A phenylalanine lies on a helix of the target, ringed by aliphatic side chains and then by charged ones, many of them glutamates. The target is a DUF1048 domain-containing protein from Nocardioidaceae, and the binder is a nanobody, numbered sequentially along its chain. All the structures and binding outcomes here come from computation, and none has been measured.

Target: MPKWREEKKRYKQYKARKAQLPASYGETIDAVERYALRFGPATGESVVAMLEELIEIIEKGQKDNVTVREIVGDDPVRFADELLKRYPTNPWAAKEQQRLADTVNHVARSEA

Starting nanobody: QVQLVESGGGLVQAGGSLRLSCGASGTDASIFLVGWYRQASGKQRELVASIFGDSSPAYADSVKGRFTISRDNAKNTVYLQMNSLKPEDTAVYYCKAYEYENGKSYDYWGQGTQVTVSS

That phenylalanine is the target's F79. The nanobody's CDR2 covers it, CDR3 lies along the helix bearing the target's E53, E56 and K60, and CDR1 reaches the target's R86. Replacements are always in the binder, and the residues they touch belong to the target. Each trial is compared with the incumbent, the best design so far.

The first trial combines F32→R in CDR1 with Y98→M and Y100→F in CDR3. F32 rests on R86, Y98 on E56 and K60, and Y100 on E53 and E56. Predicted binding is much looser, and no reliable pose emerges. An arginine facing R86 could be repelled, but the three replacements cannot be separated here.

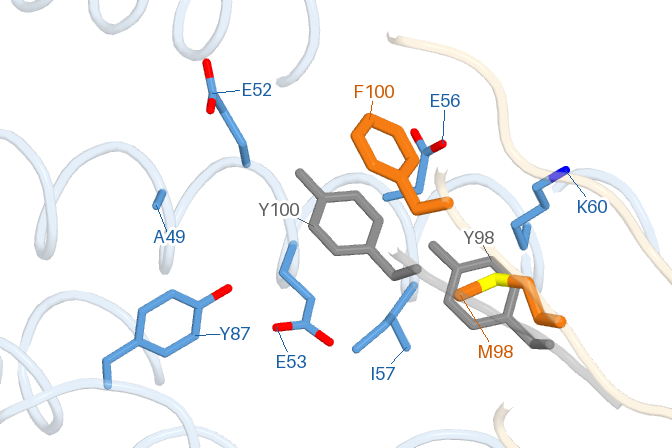
Y100→F and Y98→M overlaid on the incumbent's pose near target E53, E56 and K60, with old side chains gray, new ones orange and target residues blue. Here and below, any dashes link polar atoms that lie close in one sampled model; the text counts only contacts that most of the models share.

Trial 2 makes S55→H in CDR2. The serine lies against R78, hydrogen-bonds through its backbone to R78 and E82, and adds a side-chain bond to E82. This variant is a weaker predicted binder than the incumbent. Its placement is uncertain; probably an imidazole cannot fit where the small hydroxyl reaches E82.

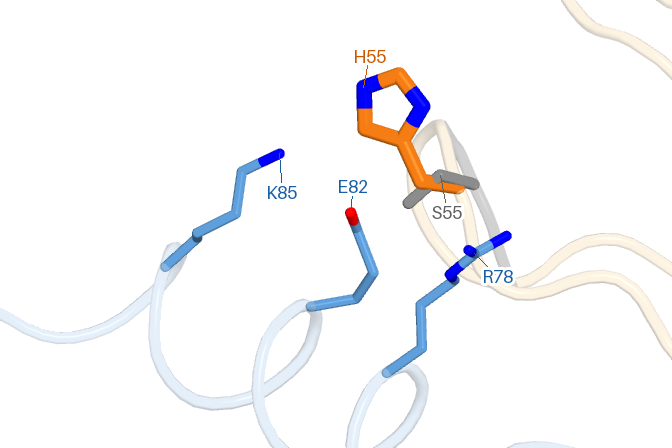
S55→H beside target R78, E82 and K85.

Trial 3 brings together D54→E, P57→T and Y100→F. In CDR2, D54 makes a backbone hydrogen bond to E82 while holding its own negative charge nearby, and P57 only grazes G73 and D74. Y100 lies on E53 and E56. It would seem these replacements leave predicted affinity higher, and all three enter the incumbent. E54 keeps the backbone bond without the close approach of like charges, T57 stays peripheral, F100 also reaches E52, and the binder's L33 now meets the target's I57. Eased repulsion is a plausible contributor, though no single replacement can take the credit.

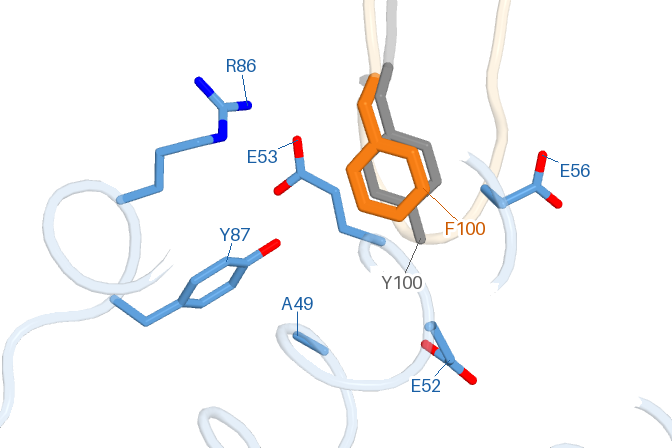
Y100→F among target E52, E53, E56 and R86.

Trial 4 tests Y98→M alone, with the tyrosine now resting on the target's I57. Modelled binding improves, and M98 is carried forward. The methionine keeps that contact, while the binder's S105 gains a backbone hydrogen bond to E56. A flexible, nonpolar chain may fit the isoleucine better and let CDR3 settle against the helix.

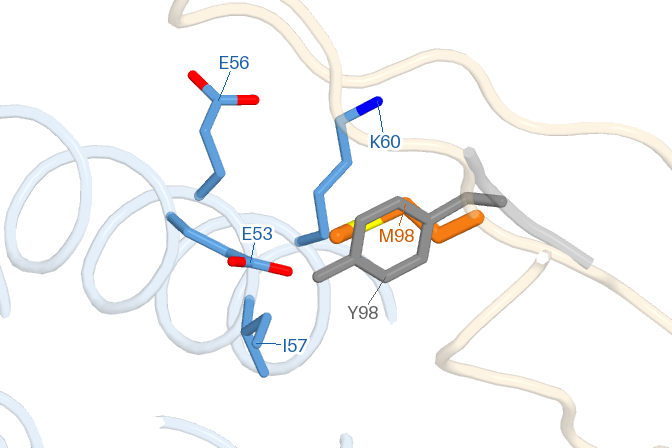
Y98→M beside target E56, I57 and K60.

Trial 5 changes CDR2 with S50→Y, E54→R and S56→V. S50 hardly reaches E70, E54 has its backbone bond to E82, and S56 sits against R78 and F79. Set against the incumbent, the variant is predicted to bind far more weakly. With no dependable pose, crowding by the larger side chains at 50 and 56 is only a guess.

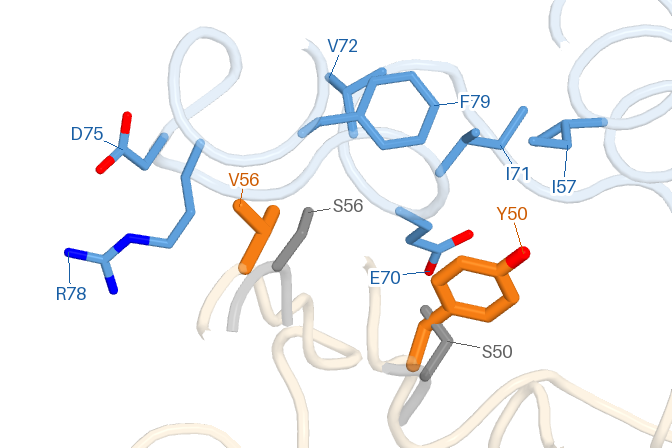
S50→Y and S56→V overlaid on the incumbent's pose near target E70, R78 and F79.

In trial 6 the replacements are F32→L, M98→W and F100→Y, at residues touching R86, I57 and the E52, E53 and E56 cluster, respectively. The result is a looser binder in the model. L32 finds no steady partner, W98 spreads across E56, I57 and K60, and Y100 leaves E52 while making a backbone bond to R86. The binder's L33 loses I57, and S105 loses its backbone bond to E56 and its bond to K60. The bulky indole may be displacing its neighbours, although it is not tested alone.

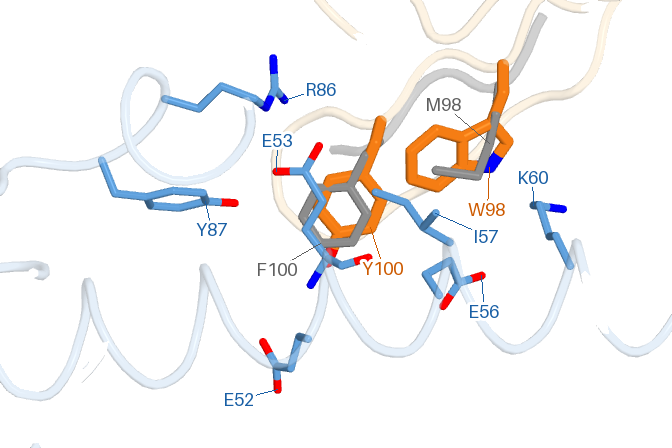
F100→Y and M98→W near target E53, E56, I57 and K60.

Trial 7 makes S105→Y, replacing a CDR3 serine that lies against E56 and hydrogen-bonds to both E56 and K60. Predicted binding loosens. The tyrosine actually touches more, covering E53, E56, I57 and K60, with a side-chain bond to E53 and backbone bonds to E56 and K60. However, the serine's side-chain bonds are gone and F100 slips off E52, so I suspect the wider coverage comes with a poorer fit.

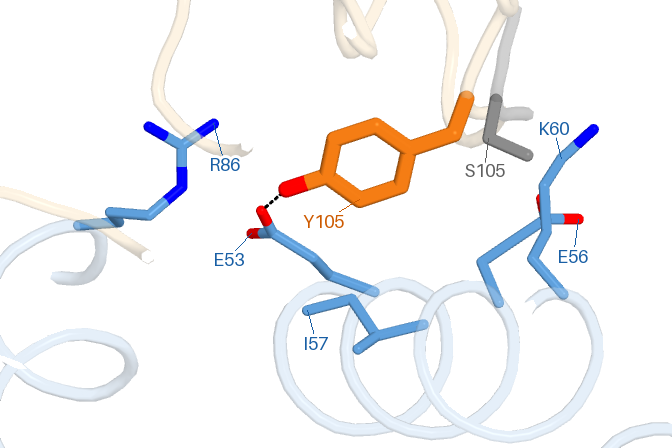
S105→Y against target E53, E56, I57 and K60.

Trial 8 isolates F100→Y, at the ring lying over E52, E53 and E56. The variant is essentially no different in predicted binding, so F100 stays. Tyrosine gains a hydrogen bond to the backbone of E53 but gives up E52, and S105 loses its backbone bond to E56. These may roughly cancel, which also suggests that removing the hydroxyl was not the main benefit in trial 3.

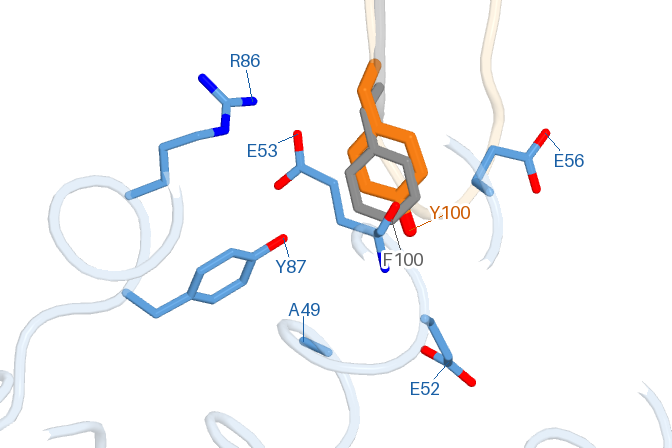
F100→Y beside target E52, E53 and E56.

Trial 9 combines F52→L, G53→A and T57→V in CDR2. F52 nestles among the target's I57, F79, E82, L83 and R86, whereas G53 only brushes E82 and T57 skims G73 and D74. These replacements appear to leave computed affinity much lower, without a trustworthy pose. Leucine may underfill the space the ring occupied, though losing glycine's backbone freedom could also matter.

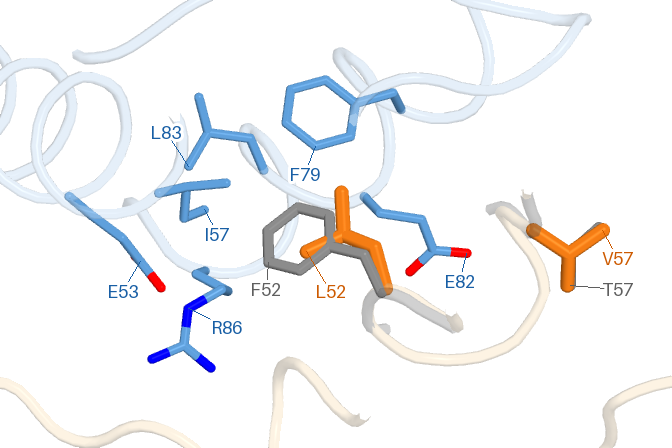
F52→L and T57→V overlaid on the incumbent's pose, with target I57, F79 and L83.

Trial 10 puts F32→D where the ring leans on R86. Modelled binding is about unchanged, and the incumbent stands. The aspartate forms a salt bridge with R86 but also comes close to the target's E53, so repulsion may offset the attraction.

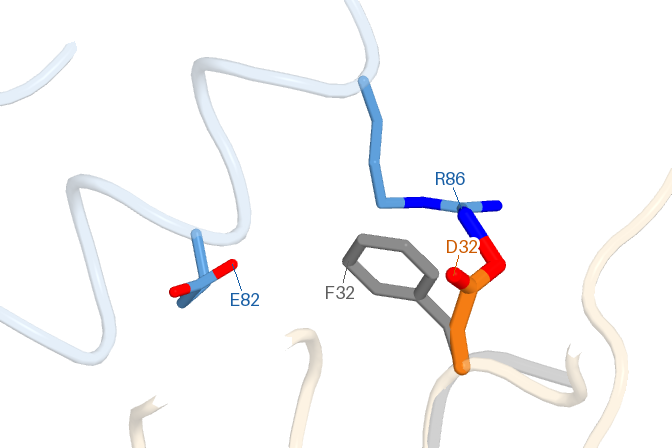
F32→D near target E82 and R86.

Trial 11 joins F32→A to S55→D and S56→D. F32 touches R86, S55 bonds to E82 and lies on R78, and S56 contacts R78 and F79. Beside the incumbent, this is a far weaker predicted binder, and it cannot be placed with confidence. Despite the nearby R78, two new carboxylates probably sit badly next to E82 and the nonpolar F79.

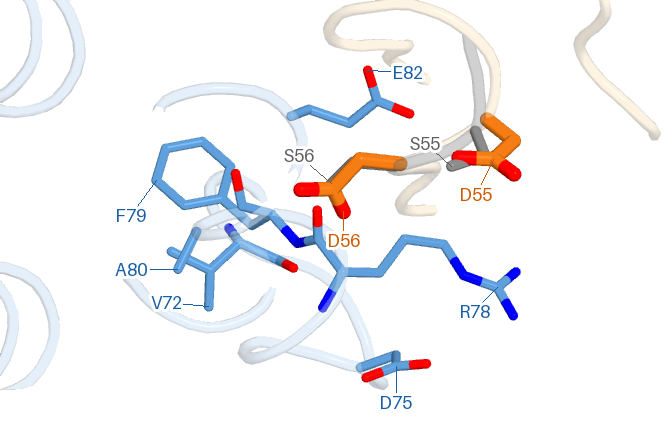
S56→D and S55→D overlaid on the incumbent's pose near target R78, F79 and E82.

Trial 12 evaluates F52→H, G53→H and M98→Y. F52 occupies the patch around F79, G53 skirts E82, and M98 rests on I57. The resulting binder is expected to be much looser, and no convincing pose is found. Tyrosine at 98 still allowed a pose in earlier designs, so suspicion falls on the histidines, one bringing polarity to a nonpolar patch and the other adding bulk where there was none.

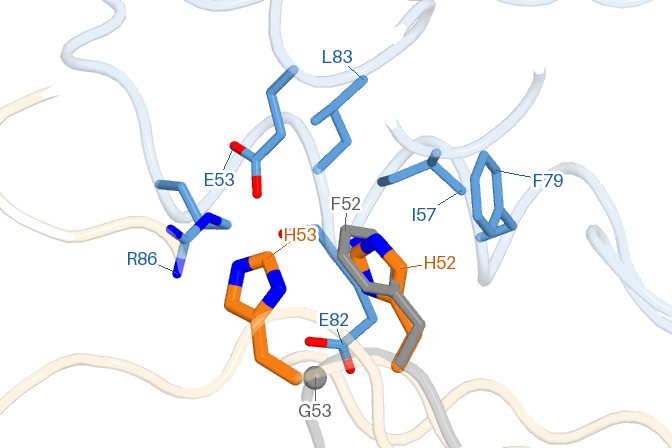
F52→H and G53→H overlaid on the incumbent's pose near target F79, E82 and L83.

Trial 13 takes F32→A by itself, removing the ring that lies on R86. Predicted binding tightens, and A32 joins the incumbent. Alanine still touches R86 and no new contact appears, so the contacts do not explain the gain. The ring seems dispensable, and the loss in trial 11 now points toward the two aspartates.

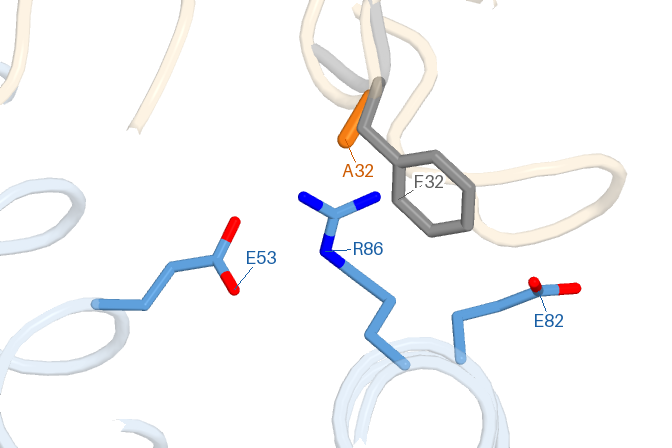
F32→A near target E53, E82 and R86.

Trial 14 makes A58→V, at a CDR2 residue resting on E70. The valine variant is a weaker binder in the prediction. It still touches E70, but the binder's framework L47 loses V66, and its D107 comes near the like-charged D64 of the target. The branched side chain may act as a wedge, shifting the nanobody.

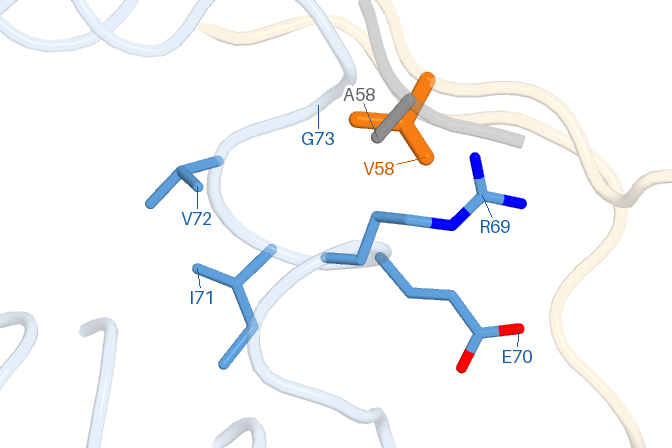
A58→V beside target R69, E70 and I71.

Trial 15 tries F100→L, again at the ring covering E52, E53 and E56. It would seem to leave predicted affinity about where it was, and F100 is retained. Leucine instead meets E53, I57 and R86, with a backbone bond to R86, while the binder's N102 and G103 gain backbone bonds to E53 and M98 reaches K60. In exchange, A32 and F52 lose R86 and L33 loses I57. CDR3 apparently has a second, comparable way to sit.

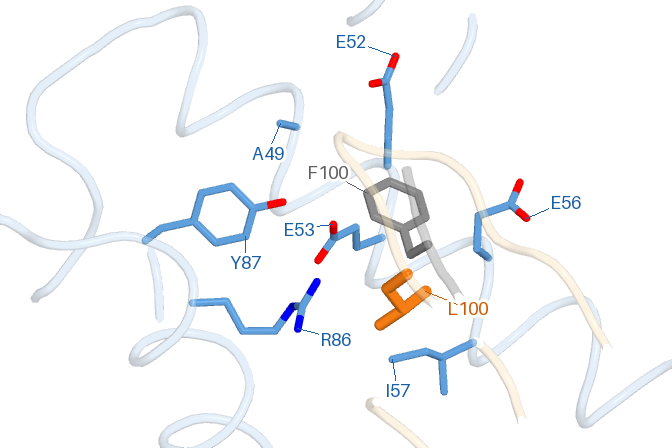
F100→L among target E53, I57 and R86.

Trial 16 combines F52→V, Y59→E and F100→H. F52 fills the patch around F79, Y59 in CDR2 just reaches E70, and F100 covers the three glutamates. Computed binding falls sharply, and the pose is undetermined. Valine may leave a cavity and E59 may repel E70, but neither effect is isolated.

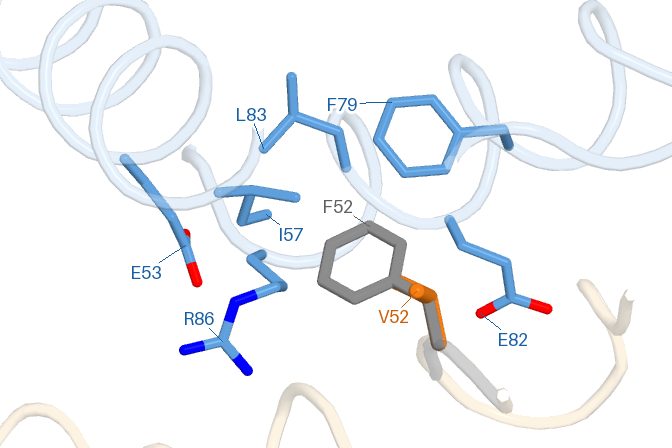
F52→V overlaid on the incumbent's pose near target I57, F79 and L83.

The best design overall is the one from trial 13, carrying F32→A, D54→E, P57→T, Y98→M and Y100→F. It has a confidently modelled interface and is predicted to bind far better than the starting nanobody.

Final nanobody: QVQLVESGGGLVQAGGSLRLSCGASGTDASIALVGWYRQASGKQRELVASIFGESSTAYADSVKGRFTISRDNAKNTVYLQMNSLKPEDTAVYYCKAMEFENGKSYDYWGQGTQVTVSS

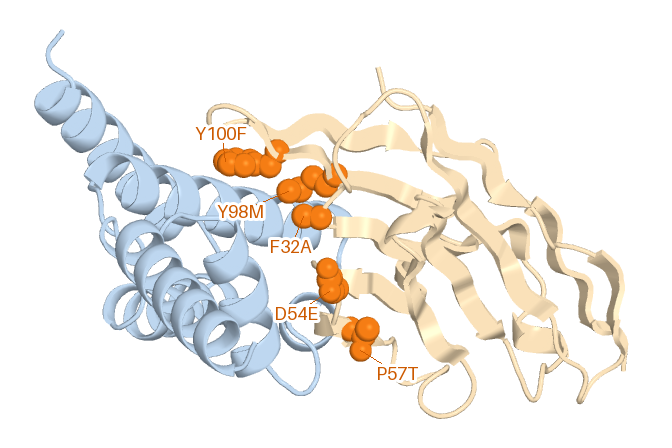
The whole final complex, with the target pale blue, the binder pale orange and the side chains that differ from the start as orange spheres.

The predictions favor a binder that keeps phenylalanine at 52 against the target's I57, F79 and L83. Every variant lacking it fares far worse, though each carries other replacements too. Around it they favor small residues: serine at 55 to bond with E82, serine at 56 against R78 and F79, and alanine at 58 against E70. Glutamate at 54 and threonine at 57 are supported only as part of a group. Alanine at 32 suits R86 better than phenylalanine does, while aspartate offers no gain over the ring.

In CDR3, the predictions favor methionine at 98 on the target's I57 and serine at 105 bonding to E56 and K60, whereas position 100 accepts phenylalanine, tyrosine or leucine. The rim is held by contacts never directly varied: salt bridges from the binder's K64, K96 and D107 to the target's D74, D64 and K60, respectively, a hydrogen bond from Y37 to D64, and L47 against V66 and E70. The things to avoid appear to be added bulk at 55, 58 and 105, aromatic rings at 98, and paired acids at 55 and 56.